# Fitting a minibinder to the small subunit of exodeoxyribonuclease 7

A tyrosine, the only one in its chain, stood out among the leucines, isoleucines and valines of a long, mostly helical binding site. It belonged to our target, the exodeoxyribonuclease 7 small subunit from Gemella.

Here was the target: MAKENFESNLINLEKIVSELESGQLSLEESLEKYKKGIDLVKKCNTIIENAEKEVHRLTEDIKTNE

And here was the starting binder, 81 residues long: MSAARRREELRTREADFRKFVAEGMSREDAEEFAKGIFELMVAIAEIREKLRRIVEFVRSSPPDLQDIKINEMPIVRALMQ

Computed backbone of the complex, before any changes:
């Protein structure tokens, strides 16, 4: 479930960027894709930041295990 | 930011800026939006790099810590398979 959502979000982000880079979108379409891209970036960054914190925390569990 | 990165930023923003102004957006809004789109592209590249670094960091861990990290982090588990 979490794996599929994150990978799907990343695939969708890459698709959004490709569409924005193409220059084929109207202004309205660009606004909508941009807004969706920002939301997906926020979701992905939250997951990644939590993962980085846990990896770092587990590596230092000898010092601080709480 | 590298010089190559700055040139790419300016090129991308200029193209989007011109398009948005041509479609009726104010120059101020067009500039902000073009910058935002470029920054979105940068954010995606940074997400991919962060994922790569997490996987490498987990793989450098002792095996028992690897198992804990993988079990606590579904995204790491997926990437390491």
């Amino acid at each position: 479930m979490a794996k599929e959502n994150f990978e799907s979000n990343l695939i969708n982000l890459e698709k959004i960027v490709s569409e924005l880079e193409s220059g084929q979108l109207s202004l309205e379409e660009s606004l909508e894709k941009y807004k969706k891209g920002i939301d997906l970036v926020k979701k992905c960054n939250t997951i990644i930041e939590n993962a980085e914190k846990e990896v770092h925390r587990l590596t230092e569990d000898i010092k601080t295990n709480e | 930011m590298s010089a190559a990165r700055r040139r790419e930023e300016l090129r991308t923003r200029e193209a989007d800026f011109r398009k948005f102004v041509a479609e009726g957006m104010s120059r101020e809004d067009a500039e902000e939006f073009a910058k935002g789109i470029f920054e979105l592209m940068v954010a995606i590249a940074e997400i991919r790099e962060k994922l790569r670094r997490i996987v490498e960091f987990v793989r450098s861990s002792p095996p028992d810590l690897q198992d804990i990290k993988i079990n606590e982090m579904p995204i790491v588990r997926a990437l390491m398979q």

Every structure and every verdict on binding came from prediction, and none was checked by experiment.

The binder's second helix ran along the site, placing Phe33 against that tyrosine, the target's Tyr34. Its first helix lay near the target's Leu27, while its short third and fourth helices met the other end of the site. Each step made one change to the parent sequence, meaning the best design up to that point, and only improvements were carried forward.

## T12I

Predicted affinity held steady with T12I, in the binder's first helix. Threonine had made no lasting contact, and isoleucine only grazed the target's Glu21, a charged residue that probably offered little to an oily side chain. The parent sequence kept Thr12.

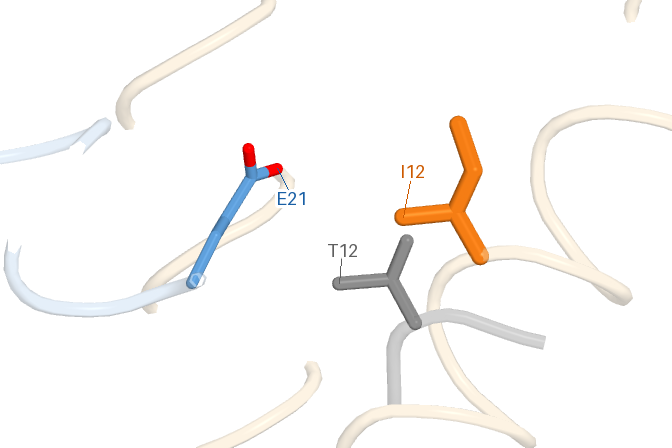
T12I beside the target's Glu21, with the old side chain in gray, the new one in orange and the target residue in blue. Each close-up shows one of several predicted models, with close polar atoms joined by dashes; the description keeps to bonds found in a majority of the models.

## M25I

M25I was computed to be neutral and was set aside. The binder's Met25, in the loop after the first helix, had rested on the target's Leu27. The variant could not be placed reliably, so we could not tell whether isoleucine did the same.

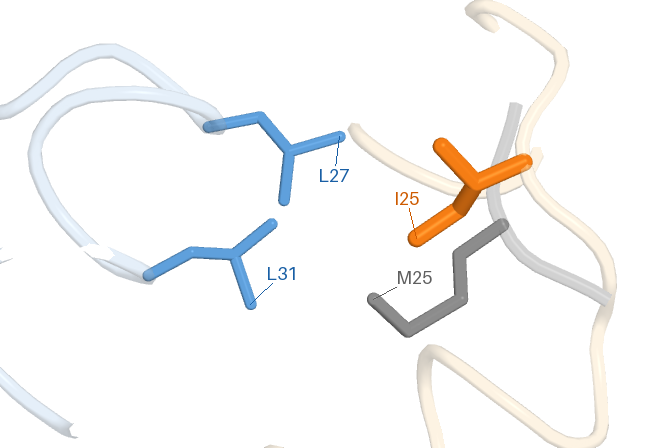
M25I with the target's Leu27 and Leu31.

## L40A

With L40A, predicted affinity fell. Leu40, in the binder's second helix, had covered the target's Gly37, and the alanine variant gave no trustworthy pose. Glycine leaves a hollow on a helix surface, and alanine was perhaps too short to fill it.

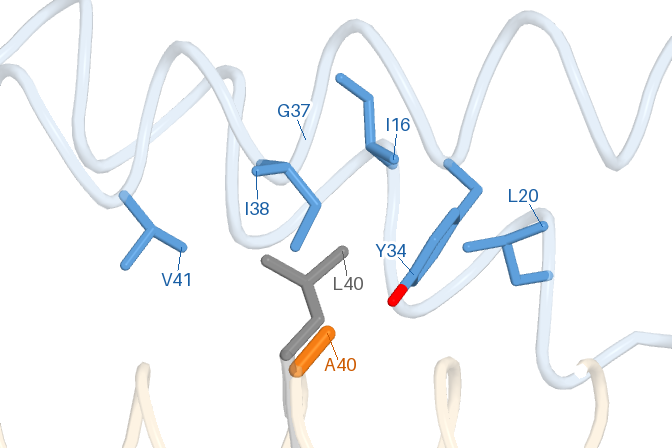
L40A facing the target's Tyr34, Gly37, Ile38 and Val41.

## I75S

I75S, in the binder's fourth helix, was computed to be favorable and entered the parent sequence. Isoleucine had lain against the target's Phe6 and Ile47. Serine instead met the target's Asn50 and Ala51, and hydrogen-bonded to its Glu54 through both backbone and side chain.

A hydroxyl suits a carboxylate, and those bonds may have outweighed the lost nonpolar contact. The packing also shifted elsewhere: the binder's Ile47 reached the target's Phe6, for example, while the binder's Ile47 and Leu51 both left the target's Ile48.

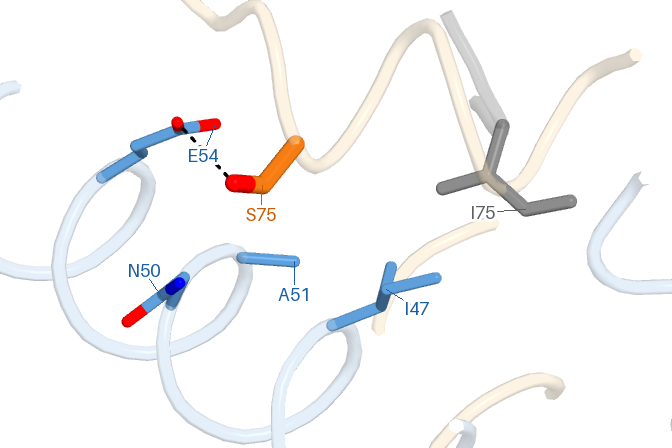
I75S near the target's Ile47, Asn50, Ala51 and Glu54, with the old binder laid onto the new pose.

## M73L

M73L lowered predicted affinity. From the loop before the binder's fourth helix, Met73 had spanned the target's Glu54, Val55 and Leu58, and leucine retained only Leu58. The binder's Ser75 also lost its backbone hydrogen bond, and its neighbors Pro74 and Val76 lost packing. Leucine's shorter, branched shape may have unsettled the whole stretch.

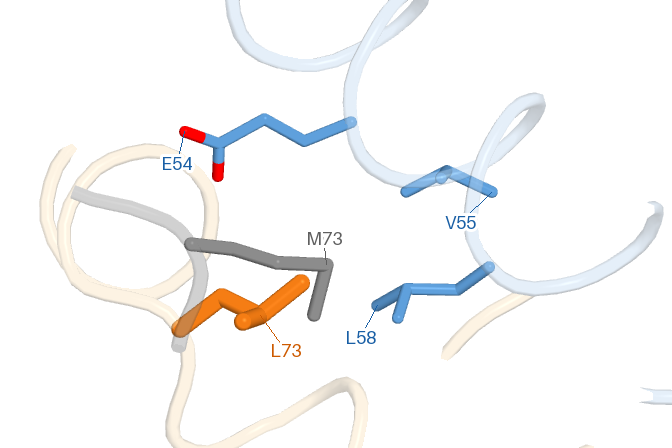
M73L with the target's Glu54, Val55 and Leu58.

## L40K

Predicted affinity fell sharply with L40K. In this parent sequence, the binder's Leu40 sat among the target's Val17, Gly37 and Ile38. No dependable pose emerged for lysine, but the likely difficulty was the cost of burying a charge in nonpolar surroundings.

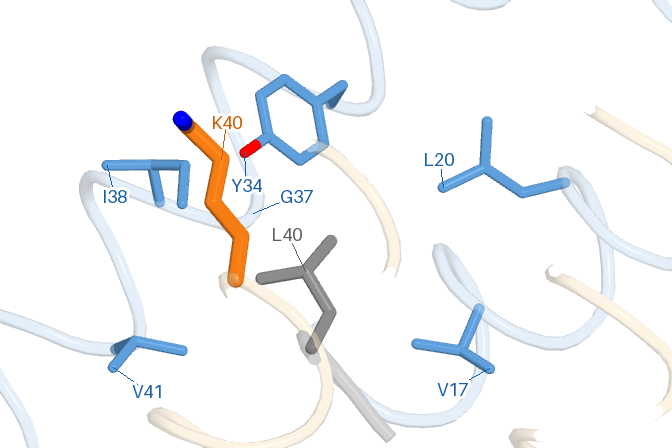
L40K laid onto the earlier design's pose, near the target's Val17, Tyr34, Gly37 and Ile38.

## R48N

R48N left predicted affinity about where it was. Arg48, in the binder's second helix, had formed a salt bridge with the target's Glu14, whereas asparagine merely brushed the target's Leu10 and Glu14. The bridge apparently contributed little, as is common where water competes for both charges. Arginine stayed.

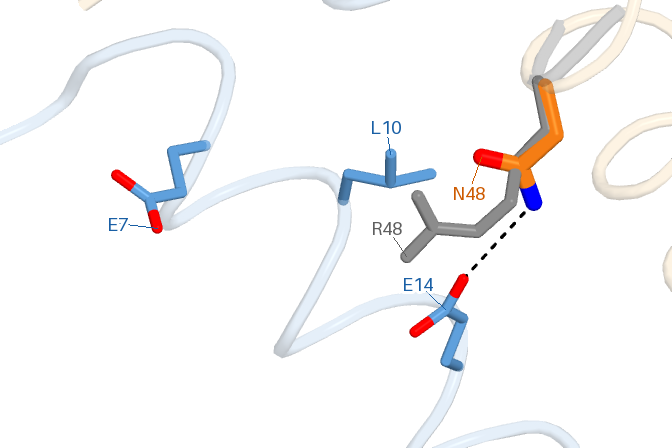
R48N beside the target's Glu7, Leu10 and Glu14.

## P74K

The computed effect of P74K was negligible, and it was not retained. Proline, at the start of the binder's fourth helix, had leaned on the target's Glu54. Lysine hydrogen-bonded to that residue through its backbone, which proline cannot do as a donor, and the exchange seemed roughly even.

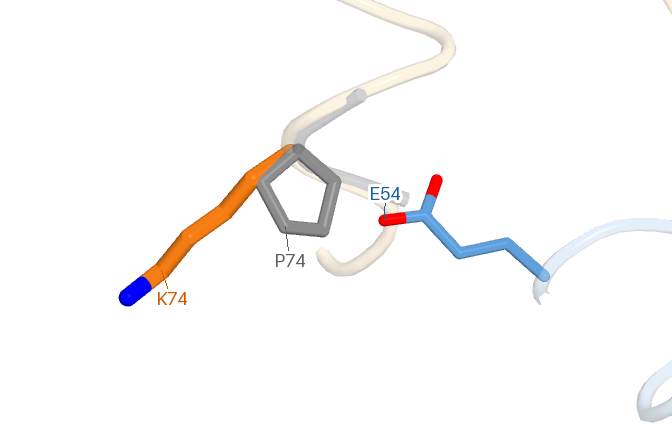
P74K next to the target's Glu54.

## I47M

Predicted affinity neither rose nor fell appreciably with I47M, in the binder's second helix. Both side chains touched the target's Cys44 and Asn45, with methionine trading the target's Phe6 for its Val41. Either nonpolar shape appeared to serve, and the parent sequence kept isoleucine.

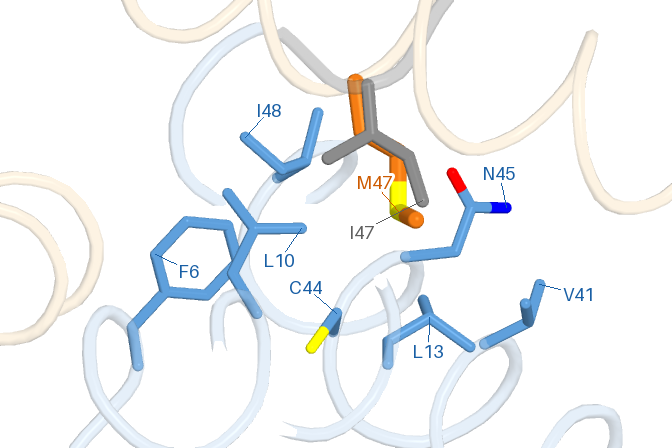
I47M among the target's Phe6, Val41, Cys44 and Asn45.

## V76S

V76S was computed to be strongly unfavorable. Val76, in the binder's fourth helix, had covered the target's Ala51 while its backbone bonded to the target's Glu54. The serine variant's placement was uncertain. Since serine has the same backbone, the loss of valine's nonpolar bulk was the more plausible cause.

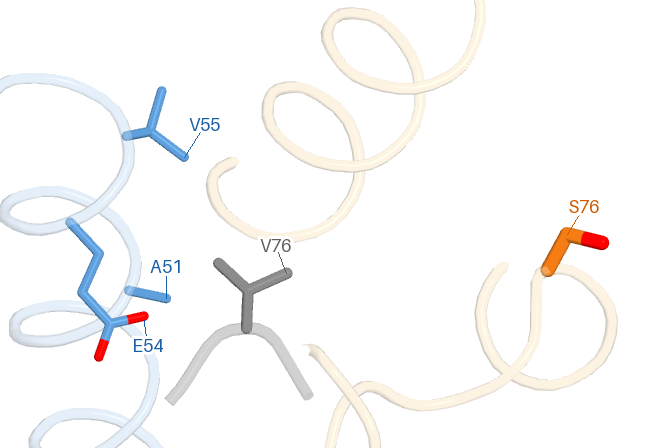
V76S laid onto the earlier design's pose, by the target's Ala51, Glu54 and Val55.

## E9L

Predicted affinity rose with E9L, which joined the parent sequence. Neither glutamate nor leucine made steady contact with the target from this first-helix position. Farther along, the binder's Lys19 moved its hydrogen bond from the backbone of the target's Leu25 to that of Glu21, and the binder's Asp16 approached the same glutamate despite their like charges. The binder's Phe20 and Glu23 lost contacts with the target's Leu27.

These mixed shifts did not explain the gain. An indirect effect on the binder's own helix was one possibility.

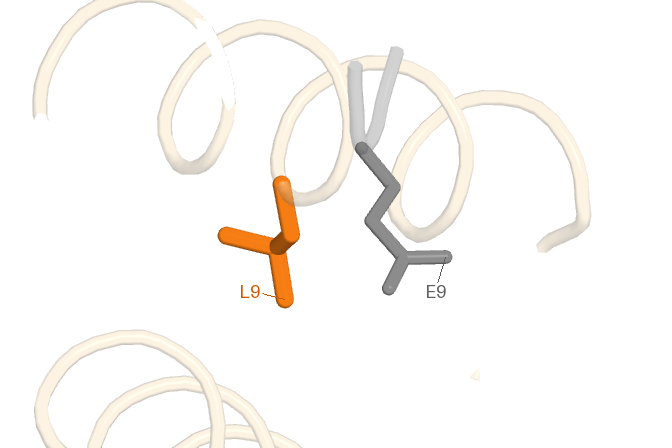
E9L with the old binder laid onto the new pose and no target residue close enough to draw.

## L40K alongside Leu9

On the new parent sequence, L40K was again computed to be highly unfavorable. The binder's Leu40 had been touching the target's Val17, Tyr34 and Gly37, and lysine once more yielded no reliable arrangement. The patch presumably remained just as inhospitable to a charge.

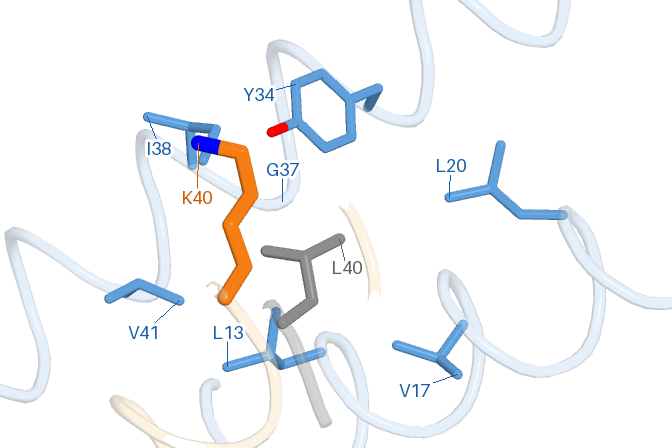
L40K laid onto the earlier design's pose, among the target's Leu13, Val17, Tyr34 and Gly37.

## L40Q

L40Q brought a large fall in predicted affinity. Glutamine still reached the target's Tyr34 and Gly37, and even hydrogen-bonded to the tyrosine's backbone, but it lacked leucine's contact with the target's Val17. That bond probably could not repay the cost of taking an amide out of water. Together with alanine and lysine, this suggested that the position needed both bulk and nonpolar character.

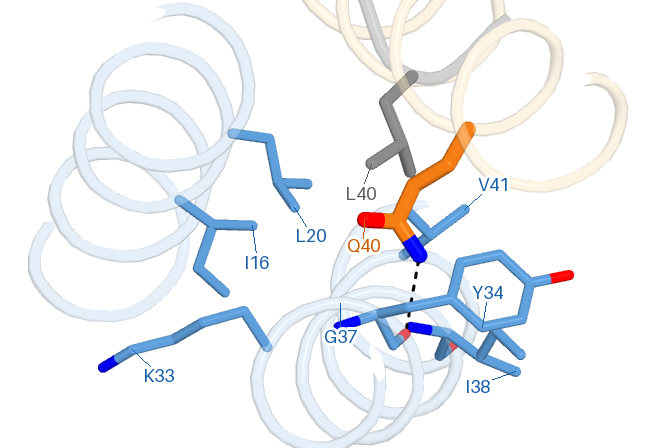
L40Q with the target's Leu20, Tyr34, Gly37 and Ile38.

## M73W

M73W was computed to be unfavorable. The binder's loop methionine had contacted the target's Glu54 and Val55, and tryptophan held only Glu54. Its rigid double ring may have fitted this surface less well than a flexible chain, so greater size bought no greater reach.

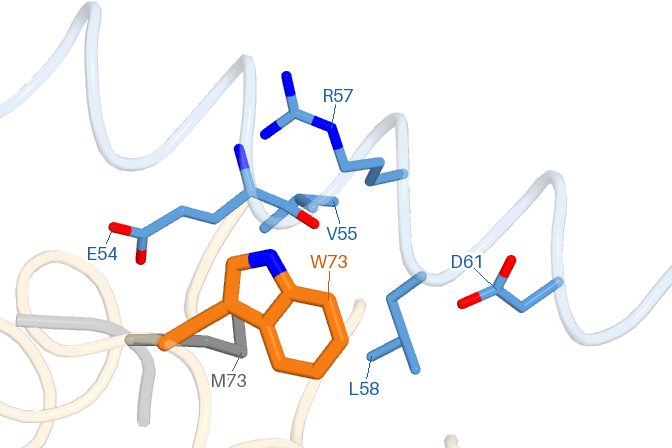
M73W near the target's Glu54, Val55, Arg57 and Leu58.

## I44A

With I44A, predicted affinity rose substantially, and the variant became the parent sequence. Ile44, in the binder's second helix, had pressed on the target's Leu13 and Glu14, while alanine touched only Leu13.

Contacts also changed around the target's Glu21. The binder's Asp16 and Lys19 let go of it, while the binder's Arg5 formed a salt bridge with it and Thr12 settled against it, although the binder's Glu8 brought a like charge nearby. One reading was that a smaller side chain, which also favors helix formation, let the two proteins seat more comfortably.

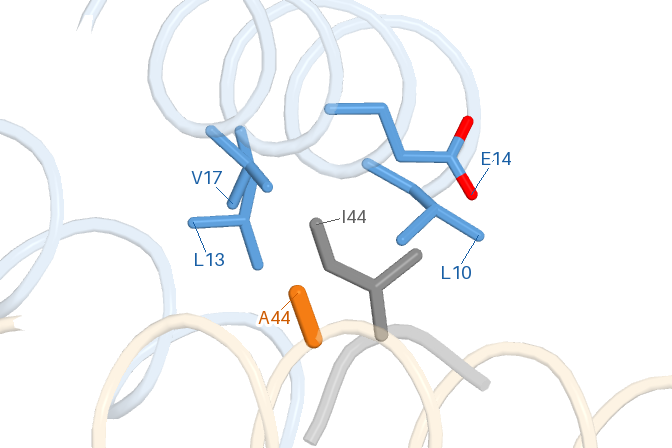
I44A opposite the target's Leu10, Leu13, Glu14 and Val17.

## M25F

M25F made no real difference to predicted affinity and was not carried forward. From the binder's first loop, phenylalanine lay on the target's Leu27 as methionine had, so the ring evidently found no additional partner. The binder's Lys19 lost a hydrogen bond to the backbone of the target's Gly23.

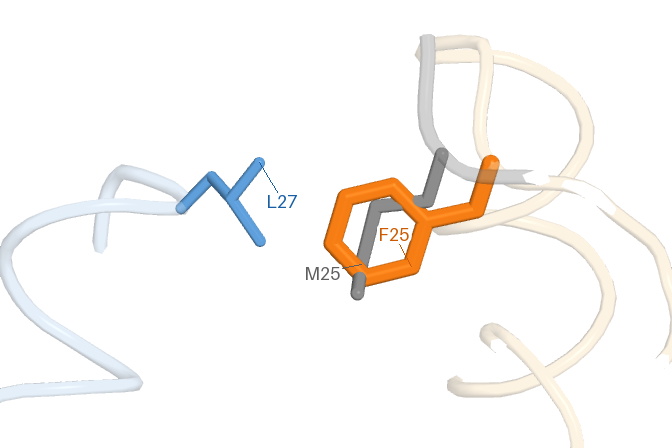
M25F beside the target's Leu27.

## M73F

Predicted affinity stayed level with M73F. Phenylalanine preserved methionine's contacts with the target's Glu54 and Leu58 and added the target's Arg57. A single flat ring may have fitted where branched leucine and bulkier tryptophan had not, though each was tried in a different parent sequence. Methionine remained.

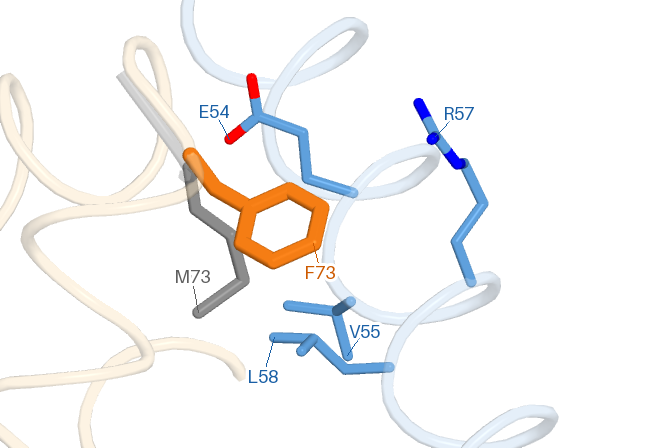
M73F with the target's Glu54, Val55, Arg57 and Leu58.

## L65I

L65I, in the binder's third helix, was computed to be neutral. Neither side chain kept up a contact with the target, so exchanging these similar residues probably mattered little to the interface. The parent sequence kept leucine.

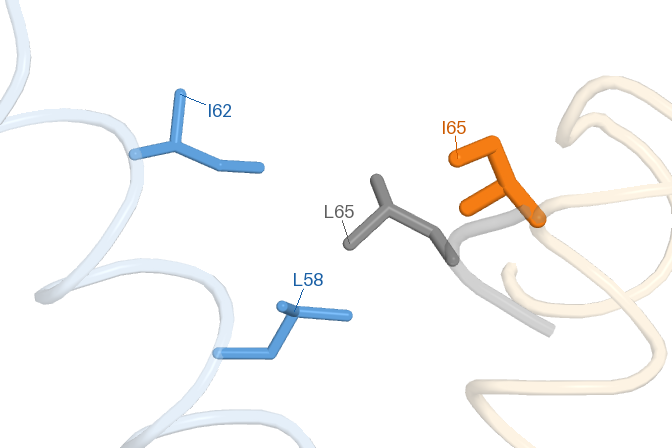
L65I with the target's Leu58 and Ile62.

## K19Y

K19Y left predicted affinity essentially unchanged and was not adopted. Lys19, in the binder's first helix, had hydrogen-bonded to the backbone of the target's Gly23 and Leu25. Tyrosine kept only the bond to Leu25, which suggested that this target loop could accept either donor.

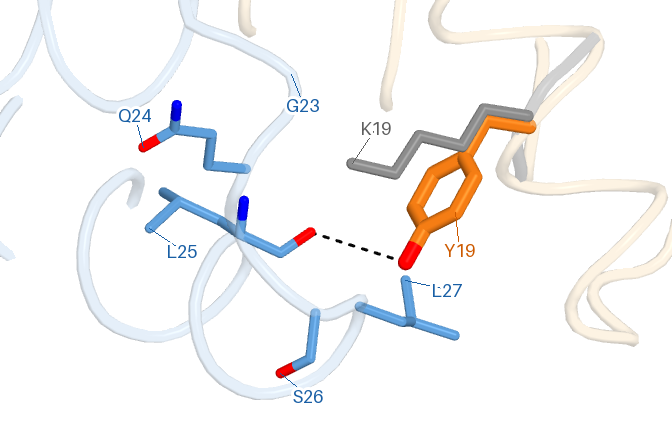
K19Y along the target's Gly23, Gln24, Leu25, Ser26 and Leu27.

## E9L, I44A and I75S together

The best design of the series carried E9L, I44A and I75S. Its predicted affinity stood far above that of the starting binder, and its interface was modelled with confidence.

Its sequence was: MSAARRRELLRTREADFRKFVAEGMSREDAEEFAKGIFELMVAAAEIREKLRRIVEFVRSSPPDLQDIKINEMPSVRALMQ

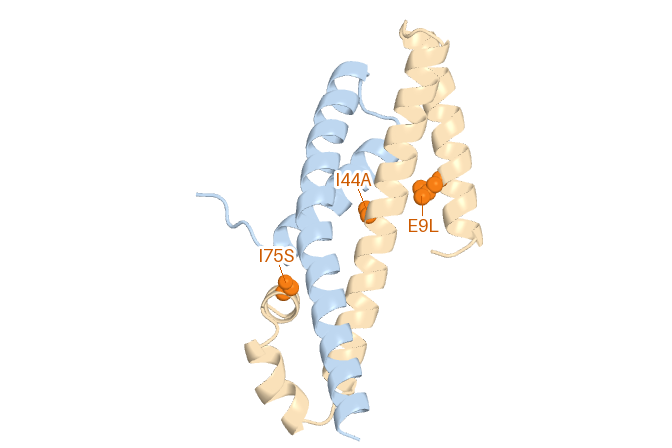
The whole final complex, with the target in pale blue, the binder in pale orange and the side chains changed by E9L, I44A and I75S as orange spheres.

So what did this target want from a binder? The predictions favored a nonpolar face on the binder's second helix, running through Phe33, Ile37, Leu40, Met41, Ile47 and Leu51, though most of those were never varied. The binder's Leu40, over the target's Tyr34 and Gly37, outperformed every small, polar or charged replacement tried. One turn along, at binder position 44, the preference was for little bulk, with alanine well ahead of isoleucine.

Near the target's Ala51 and Glu54, the predictions favored a hydrogen-bonding serine at binder position 75, a nonpolar valine at 76, and methionine or phenylalanine at 73. They also preferred leucine to glutamate at binder position 9, for reasons the contacts left open. Binder positions 12, 19, 25, 47, 48, 65 and 74 tolerated the alternatives tried.

The binder changes to avoid, on these predictions, were shrinking Leu40 or making it polar, putting serine at 76, and putting leucine or tryptophan at 73. The computed preference was for hydrogen bonds where the target offered a polar side chain, and for nonpolar residues of fitting size where it offered an oily surface.